Q: The target is bacterial serine acetyltransferase.

Target sequence: MKRDFYTALVYARSWPIAGRLAYYLLKLMGVELPRSVKVGKDFLLQHGGFGVVIHSRTTIGNGVRIYPGVTLGRADIHRPIEQSSFEGIVVEDDVILSPGAKVLCKTGVLRLGRGSVVGANAVLLQSTGEGEIWAGVPARRVGFRDGERVGELHEADKNGRWPGDGPSQANHL

Starting binder: MSIDEFAEFLAEEFLKDPDAFNILQQFFLYLYDNRDEDELFDDGSSSDDENIEQFLEAFRRFLREYEEEEEEED

Predicted starting complex, target first:
């Protein structure tokens, strides 16, 4: 577990006084993380989570990583909440939300499957399956997260290989 | 004073002074380091006054340890 001020603020949220103080401090630092949001173990606000906005009807699993600028919210913000069929967002274990990703749910529950990745600045409008990688605006499934640690841009998915997996596609994400 | 009002007051006071804010940062790190001592913090059954008192006890304990560490510097 990384020991830093932002991690300490996230875990203090369950306490009466310290949790309210942590909420205000996070909000002043540009992070909207309502105290009602349940957060699993080993959750990381990468780089302090600057600009992260998380809807109160969100559940966050274990090992989730959220980068700056991520939004988890309603797709139908132009409607009053009482006219919305939005029910919530569930972020399952080991999901990675890359910088600037927008996860927007219009109806029911949007579920990010275990280990899935939402690419930088992607706009995701539907649930993901386990281990899926989604990118673009609107986001499309572009691959699967492999089980090995690969330090390069050329990751391959056994079940869904990308057209043009060569170097010319290295900056696709 | 409600818990919400107390927390807002603390946030405003600690943000006025960089030295006070640094102490606040160290306090949250202290709380994280001692997070397994759940008996010092409310499990949902305490009144607002009890919660404020428990917070102040934790903060005073932190300050004693913080001052001891400061005195041990060159």
């Amino acid at each position: 577990m990384k020991r830093d001020f932002y991690t300490a603020l996230v875990y203090a949220r369950s306490w009466p006084i310290a949790g309210r103080l942590a909420y205000y401090l996070l909000k002043l630092m540009g992070v909207e993380l309502p105290r009602s949001v349940k957060v699993g173990k080993d959750f990381l606000l990468q780089h302090g989570g600057f600009g992260v906005v998380i809807h109160s009807r969100t559940t966050i699993g274990n090992g989730v990583r959220i980068y700056p600028g991520v939004t988890l919210g309603r797709a139908d913000i132009h409607r009053p909440i009482e006219q919305s069929s939005f029910e919530g967002i569930v972020v399952e274990d080991d999901v990675i939300l890359s910088p600037g990703a927008k996860v927007l749910c219009k109806t029911g529950v949007l579920r990010l499957g275990r280990g899935s990745v939402v690419g930088a600045n992607a706009v995701l409008l539907q649930s993901t399956g386990e281990g899926e990688i989604w990118a673009g605006v609107p986001a499309r499934r572009v691959g699967f997260r492999d089980g090995e640690r690969v330090g390069e841009l050329h990751e391959a998915d056994k079940n869904g290989r990308w057209p043009g997996d060569g170097p010319s596609q290295a900056n696709h994400l | 004073m409600s818990i919400d009002e107390f927390a807002e007051f603390l946030a405003e006071e600690f943000l006025k002074d960089p030295d006070a804010f640094n102490i606040l940062q160290q306090f949250f790190l202290y709380l994280y380091d001692n997070r397994d001592e759940d008996e010092l913090f409310d499990d949902g059954s305490s009144s607002d006054d009890e919660n404020i008192e428990q917070f102040l006890e934790a903060f005073r304990r932190f300050l004693r340890e913080y001052e001891e560490e400061e005195e041990e510097e060159d």

All structures and binding outcomes here are predictions from modeled complexes, not measurements.

How would p.Ile3Thr change the binder's predicted engagement with the target?

A: It strengthens it in the model. The starting binder has no reliable placement, whereas Thr3, in the first helix, rests against the target's Pro16, Ile17 and Arg20. A smaller, polar side chain may suit this partly charged patch. This design becomes the current lead.

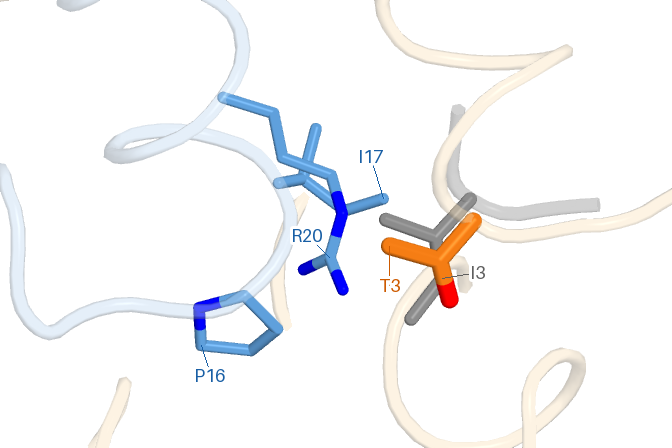
p.Ile3Thr beside target Pro16, Ile17 and Arg20, with the old side chain gray, the new one orange and target residues blue. Throughout, dashed lines are the polar contacts of just the one model drawn; the text goes by what most predictions agree on, which may be fewer bonds.

Q: Does p.Ala11Glu/p.Leu31Met gain or lose predicted affinity against the current lead?

A: It loses a great deal. In the lead, first-helix Ala11 meets target Tyr24 and second-helix Leu31 meets target Trp15; the variant cannot be placed reliably. A charge at a nonpolar contact could be costly, as could a more flexible methionine, but their effects are not separated.

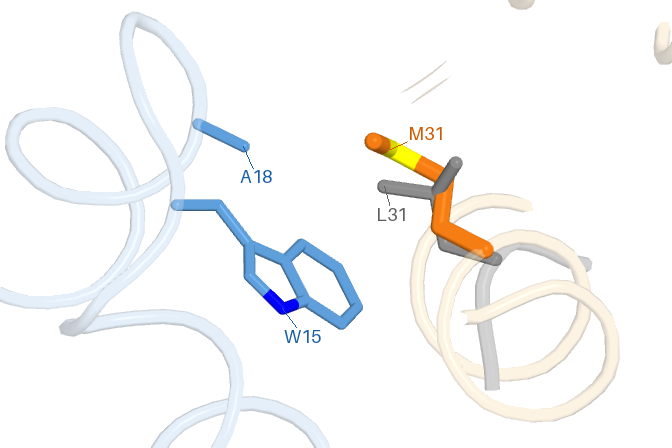
p.Leu31Met with target Trp15 and Ala18.

Q: Does p.Ile52Leu improve modeled binding?

A: No, modeled binding declines. Ile52, in the third helix, only grazes target Ile17, and with leucine the binder's position becomes uncertain. So faint a contact does not explain why this conservative swap hurts.

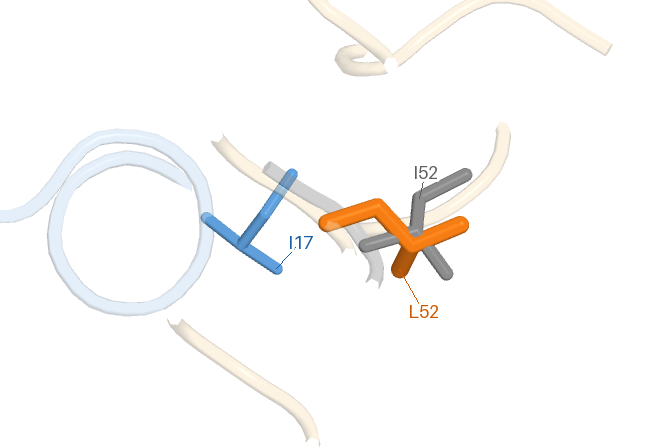
p.Ile52Leu with target Ile17.

Q: Does p.Asn51Tyr leave predicted binding intact?

A: No, it is predicted to impair binding severely. Third-helix Asn51 lies against target Pro16 and Ile17, and tyrosine leaves no dependable arrangement of the complex. The ring is probably too bulky for this spot.

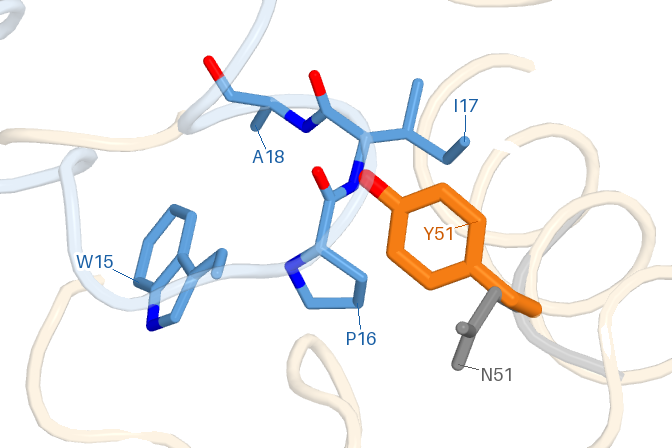
p.Asn51Tyr, overlaid on the earlier design's pose, with target Trp15, Pro16, Ile17 and Ala18.

Q: Is the target expected to be bound less tightly after p.Tyr32Val?

A: Yes, the prediction is much less tightly. Tyr32, in the second helix, spans the target's Met1, Arg3, Thr7, Ala8 and Tyr11. With valine, the model finds no convincing fit. Valine branches right beside the backbone, which may sit poorly in this helix.

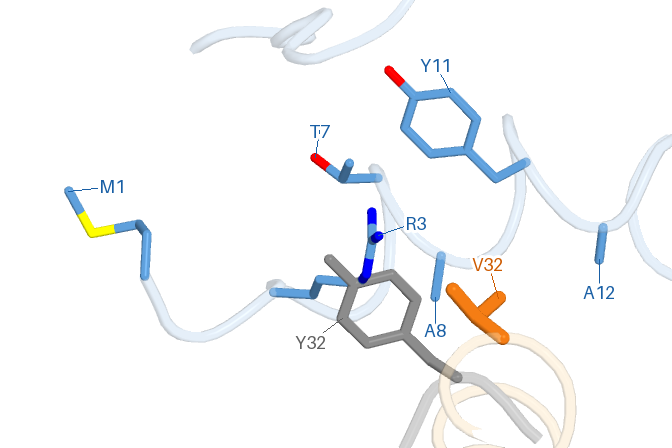
p.Tyr32Val with target Met1, Arg3, Thr7, Ala8 and Tyr11.

Q: How would p.Tyr32Leu change modeled engagement?

A: It leaves it about the same in the model. Leu32 reaches the same target residues as tyrosine, and binder Phe41 picks up target Trp15. The aromatic ring thus seems dispensable, and leucine suits a helix better than valine does. The lead keeps Tyr32.

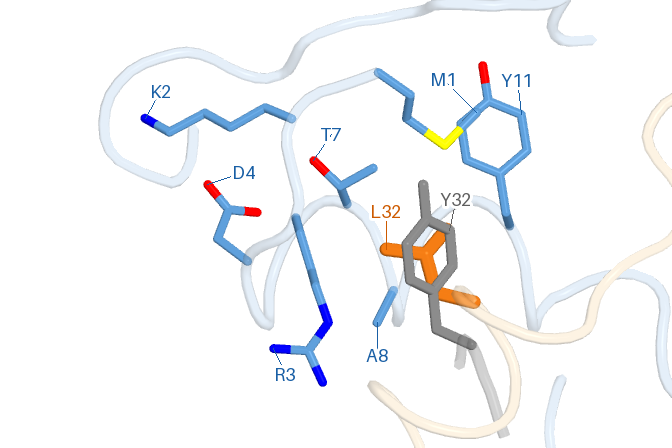
p.Tyr32Leu with target Met1, Arg3, Thr7, Ala8 and Tyr11.

Q: Does p.Ala7Leu/p.Glu12Ala gain or lose computed affinity?

A: It gains computed affinity, and both first-helix mutations carry forward. Ala7 meets only target Arg20, while Leu7 also reaches Ile17 and Tyr24, plausibly filling nonpolar space. Glu12 has no stable partner, and Ala12 brushes target Leu28.

Elsewhere, binder Asp48 gains a salt bridge to target Arg20, and binder Ala11 and Phe41 reach target Leu25 and Trp15, respectively. Binder Thr3 lets go of target Pro16 and Ile17, and binder Phe6 of Ile17. Neither mutation can be credited alone.

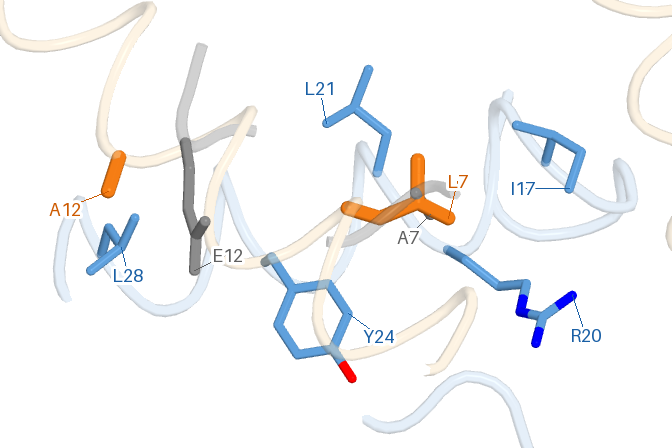
p.Ala7Leu/p.Glu12Ala with target Ile17, Arg20, Tyr24 and Leu28.

Q: Compared with the current lead, does p.Arg35Glu/p.Phe55Leu bind better in the model?

A: No, predicted binding falls sharply. Binder Arg35, in a loop, lies against target Tyr11 and makes a backbone hydrogen bond to it, while third-helix Phe55 covers target Ile17 and Ala18. The variant has no trustworthy placement. The charge reversal, the lost ring or both could be responsible.

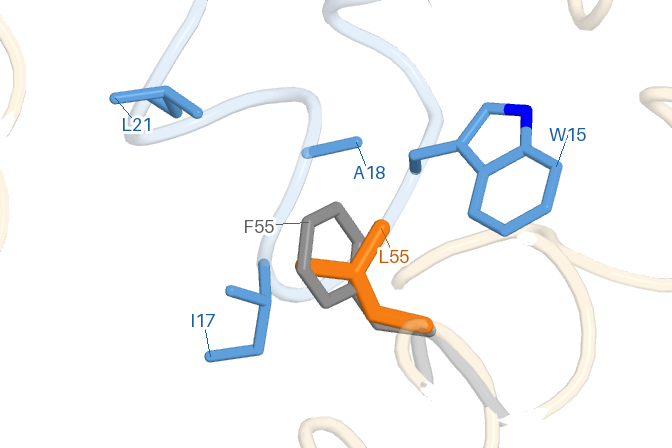
p.Phe55Leu with target Trp15, Ile17, Ala18 and Leu21.

Q: Does modeled binding survive p.Leu24Ala/p.Asn51Ala?

A: Yes, and it is predicted to improve, so both mutations join the lead. Second-helix Leu24 contacts target Leu25, whereas Ala24 just skims target Phe5. Ala51 keeps asparagine's contacts with target Pro16 and Ile17, and binder Leu10 gains target Leu21. Small, helix-favoring side chains may let the binder settle more snugly. That fits tyrosine's poor showing at position 51, though neither alanine is tested alone.

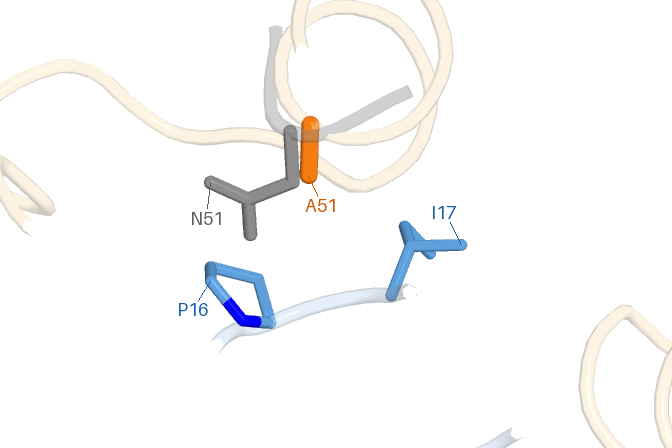
p.Asn51Ala with target Pro16 and Ile17.

Q: Is a looser hold on the target predicted after p.Phe55Trp?

A: Yes, a far looser one is predicted. Binder Phe55 now nestles against target Ile17, Ala18 and Leu21, and with tryptophan the complex becomes uncertain. The site may be sized for a phenyl ring, which would also fit the loss in the design containing Leu55.

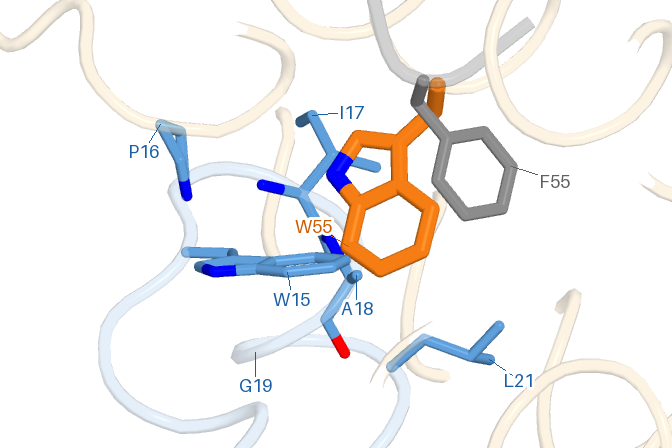
p.Phe55Trp, overlaid on the earlier design's pose, with target Trp15, Ile17, Ala18 and Leu21.

Q: What does p.Glu8Lys/p.Asp33Glu do to predicted engagement?

A: It weakens it in the model. First-helix Lys8 leans on target Tyr24 just as glutamate does. In the second helix, Asp33 forms a salt bridge with target Arg3, but the longer Glu33 finds no steady partner. Binder Leu29 also loses that arginine, although binder Arg35 gains target Trp15. The loosened hold on Arg3 is a plausible cause, but the mutations come together.

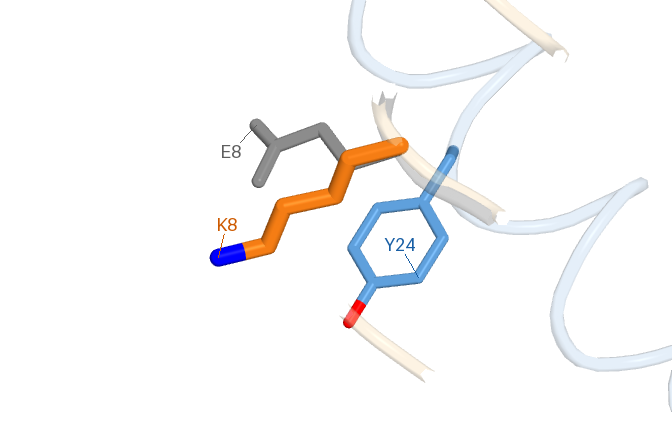
p.Glu8Lys with target Tyr24.

Q: Is p.Tyr32Pro expected to gain or lose affinity?

A: It is expected to lose heavily. Binder Tyr32 covers target Met1, Arg3, Thr7, Ala8 and Tyr11, and the proline variant has no credible docking. Proline lacks the backbone hydrogen needed for helical bonding, so it probably distorts the second helix.

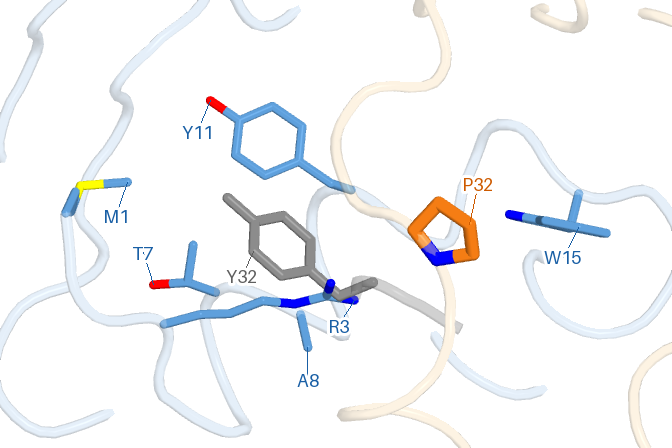
p.Tyr32Pro with target Met1, Arg3, Thr7, Ala8 and Tyr11.

Q: Does p.Leu29Phe/p.Leu31Phe improve computed binding?

A: No, computed binding declines steeply. Both positions lie in the second helix. Phe29 keeps leucine's contacts with target Arg3 and Asp4 and adds Phe5 and Ala8. Phe31 keeps target Trp15 and adds Ala18, and binder Arg35 also reaches Trp15. These extra contacts do not explain the loss; the rings may crowd a closely fitted helix.

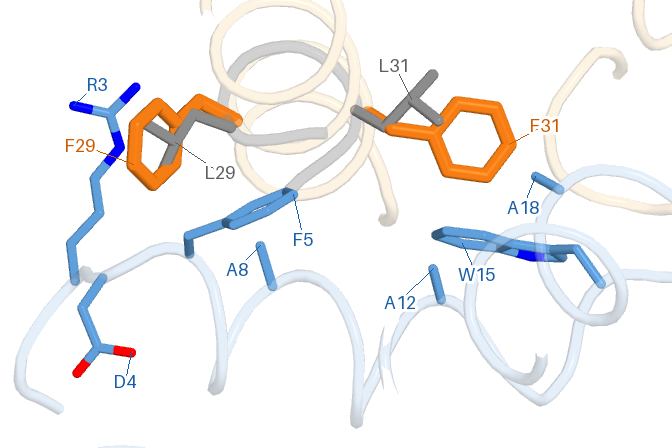
p.Leu29Phe/p.Leu31Phe with target Arg3, Asp4, Phe5, Ala8, Trp15 and Ala18.

Q: Does p.Phe28Pro/p.Leu40Phe preserve predicted binding?

A: No, the predicted damage is large. Second-helix Phe28 sits among the target's Phe5, Leu9, Ala12, Ala18, Leu21, Ala22 and Leu25, while loop residue Leu40 only grazes target Trp15. The variant cannot be positioned with confidence. Proline likely empties that hydrophobic pocket and bends the helix, though Phe40 may contribute.

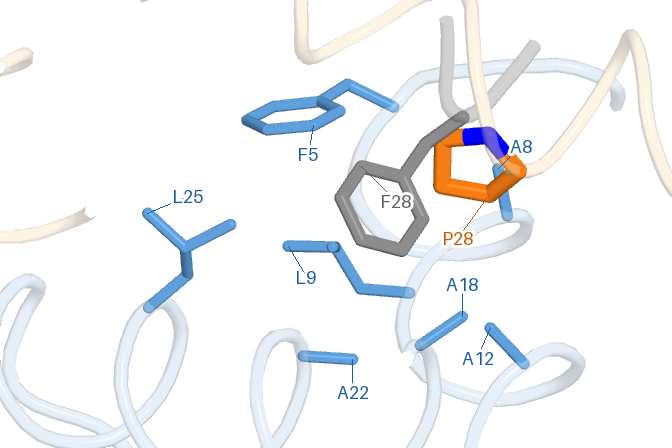
p.Phe28Pro, overlaid on the earlier design's pose, with target Phe5, Leu9, Ala12, Ala18, Ala22 and Leu25.

Q: Is the target held less tightly in the model after p.Leu10Val/p.Tyr32Asn?

A: No, it is predicted to be held about equally tightly, and the lead stays unchanged. First-helix Val10 keeps leucine's contact with target Leu21. Asn32 retains only target Ala8 from tyrosine's broad footprint, while binder Asp42 gains target Pro16. Since designs with leucine or asparagine at position 32 hold up, valine and proline may fare badly by constraining the backbone rather than by shedding contacts.

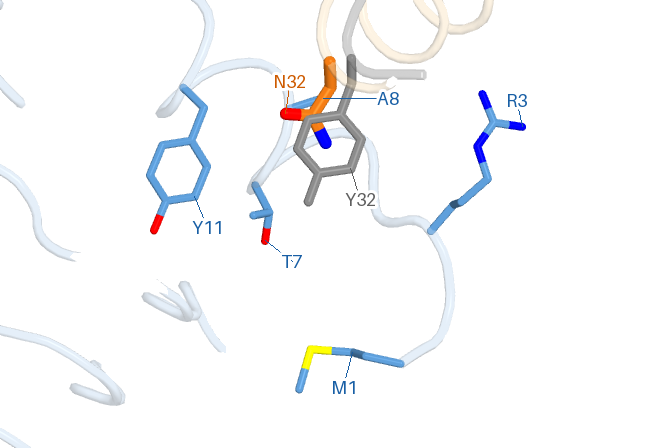
p.Tyr32Asn with target Met1, Arg3, Thr7, Ala8 and Tyr11.

Q: How would p.Glu8Lys/p.Phe14Leu alter modeled engagement?

A: It strengthens it in the model, and both mutations carry forward. Lys8 again keeps glutamate's contact with target Tyr24. First-helix Phe14 brushes target Leu21 and Leu25, Leu14 brushes only Leu21, and binder Phe21 loses target Met29. The contacts do not account for the gain. Lys8 is evidently tolerated, which casts more suspicion on Glu33 in the earlier pairing.

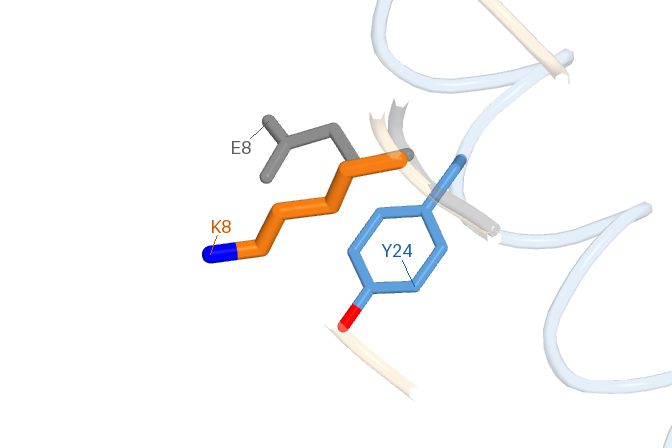
p.Glu8Lys with target Tyr24.

Q: Does p.Ile52Trp gain or lose predicted affinity against the current lead?

A: It gains predicted affinity and becomes the lead. Binder Ile52 by now rests against target Ile17, and Trp52 has the same partner. The broad ring may cover that hydrophobic side chain more fully. Leucine, tried in an earlier lead, offers no such added bulk.

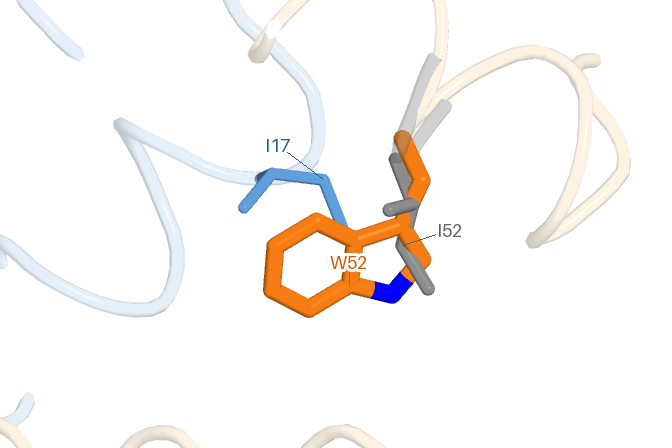
p.Ile52Trp with target Ile17.

Q: Which design is best overall?

A: The one carrying p.Ile3Thr/p.Ala7Leu/p.Glu8Lys/p.Glu12Ala/p.Phe14Leu/p.Leu24Ala/p.Asn51Ala/p.Ile52Trp. It is predicted to bind far better than the starting binder, with a confidently modeled interface.

Final binder: MSTDEFLKFLAAELLKDPDAFNIAQQFFLYLYDNRDEDELFDDGSSSDDEAWEQFLEAFRRFLREYEEEEEEED

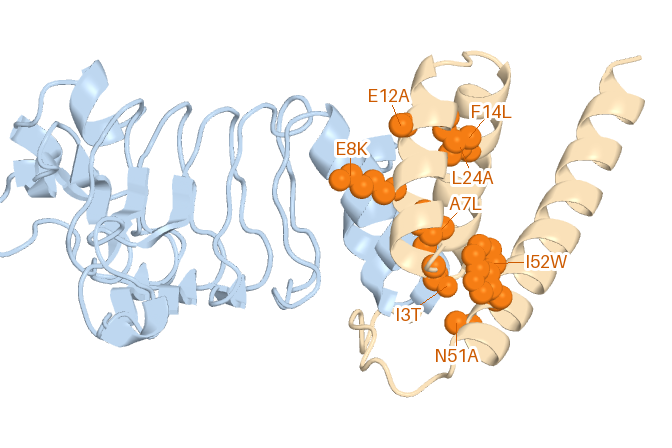
The whole final complex, with the target pale blue, the binder pale orange and side chains that differ from the start as orange spheres.

Q: What does this target want from a binder?

A: The predictions favor hydrophobic coverage of the helices near the target's N-terminus. Binder Phe28 fills the central pocket. In the first helix, Leu7, Leu10, Ala11, Leu14 and Leu15 cover target Ile17, Leu21, Tyr24, Leu25, Leu28 and Met29. In the third, a small Ala51, a large Trp52 and a phenyl ring at 55 surround target Ile17. Binder Leu29 meets target Arg3 and Asp4, and binder Leu31 meets target Trp15.

The favored design also pairs aspartates with the target's arginines: binder Asp4 and Asp48 with Arg20, Asp33 with Arg3, and Asp42 with Arg35. Binder position 32 accepts tyrosine, leucine or, in one paired design, asparagine.

The predictions disfavor valine or proline at binder position 32, tyrosine at 51, leucine at 52 and tryptophan at 55. Paired mutations suggest, less firmly, avoiding glutamate at 11 or 33, proline at 28, and phenylalanine at both 29 and 31. Added bulk appears to help only where there is room for it.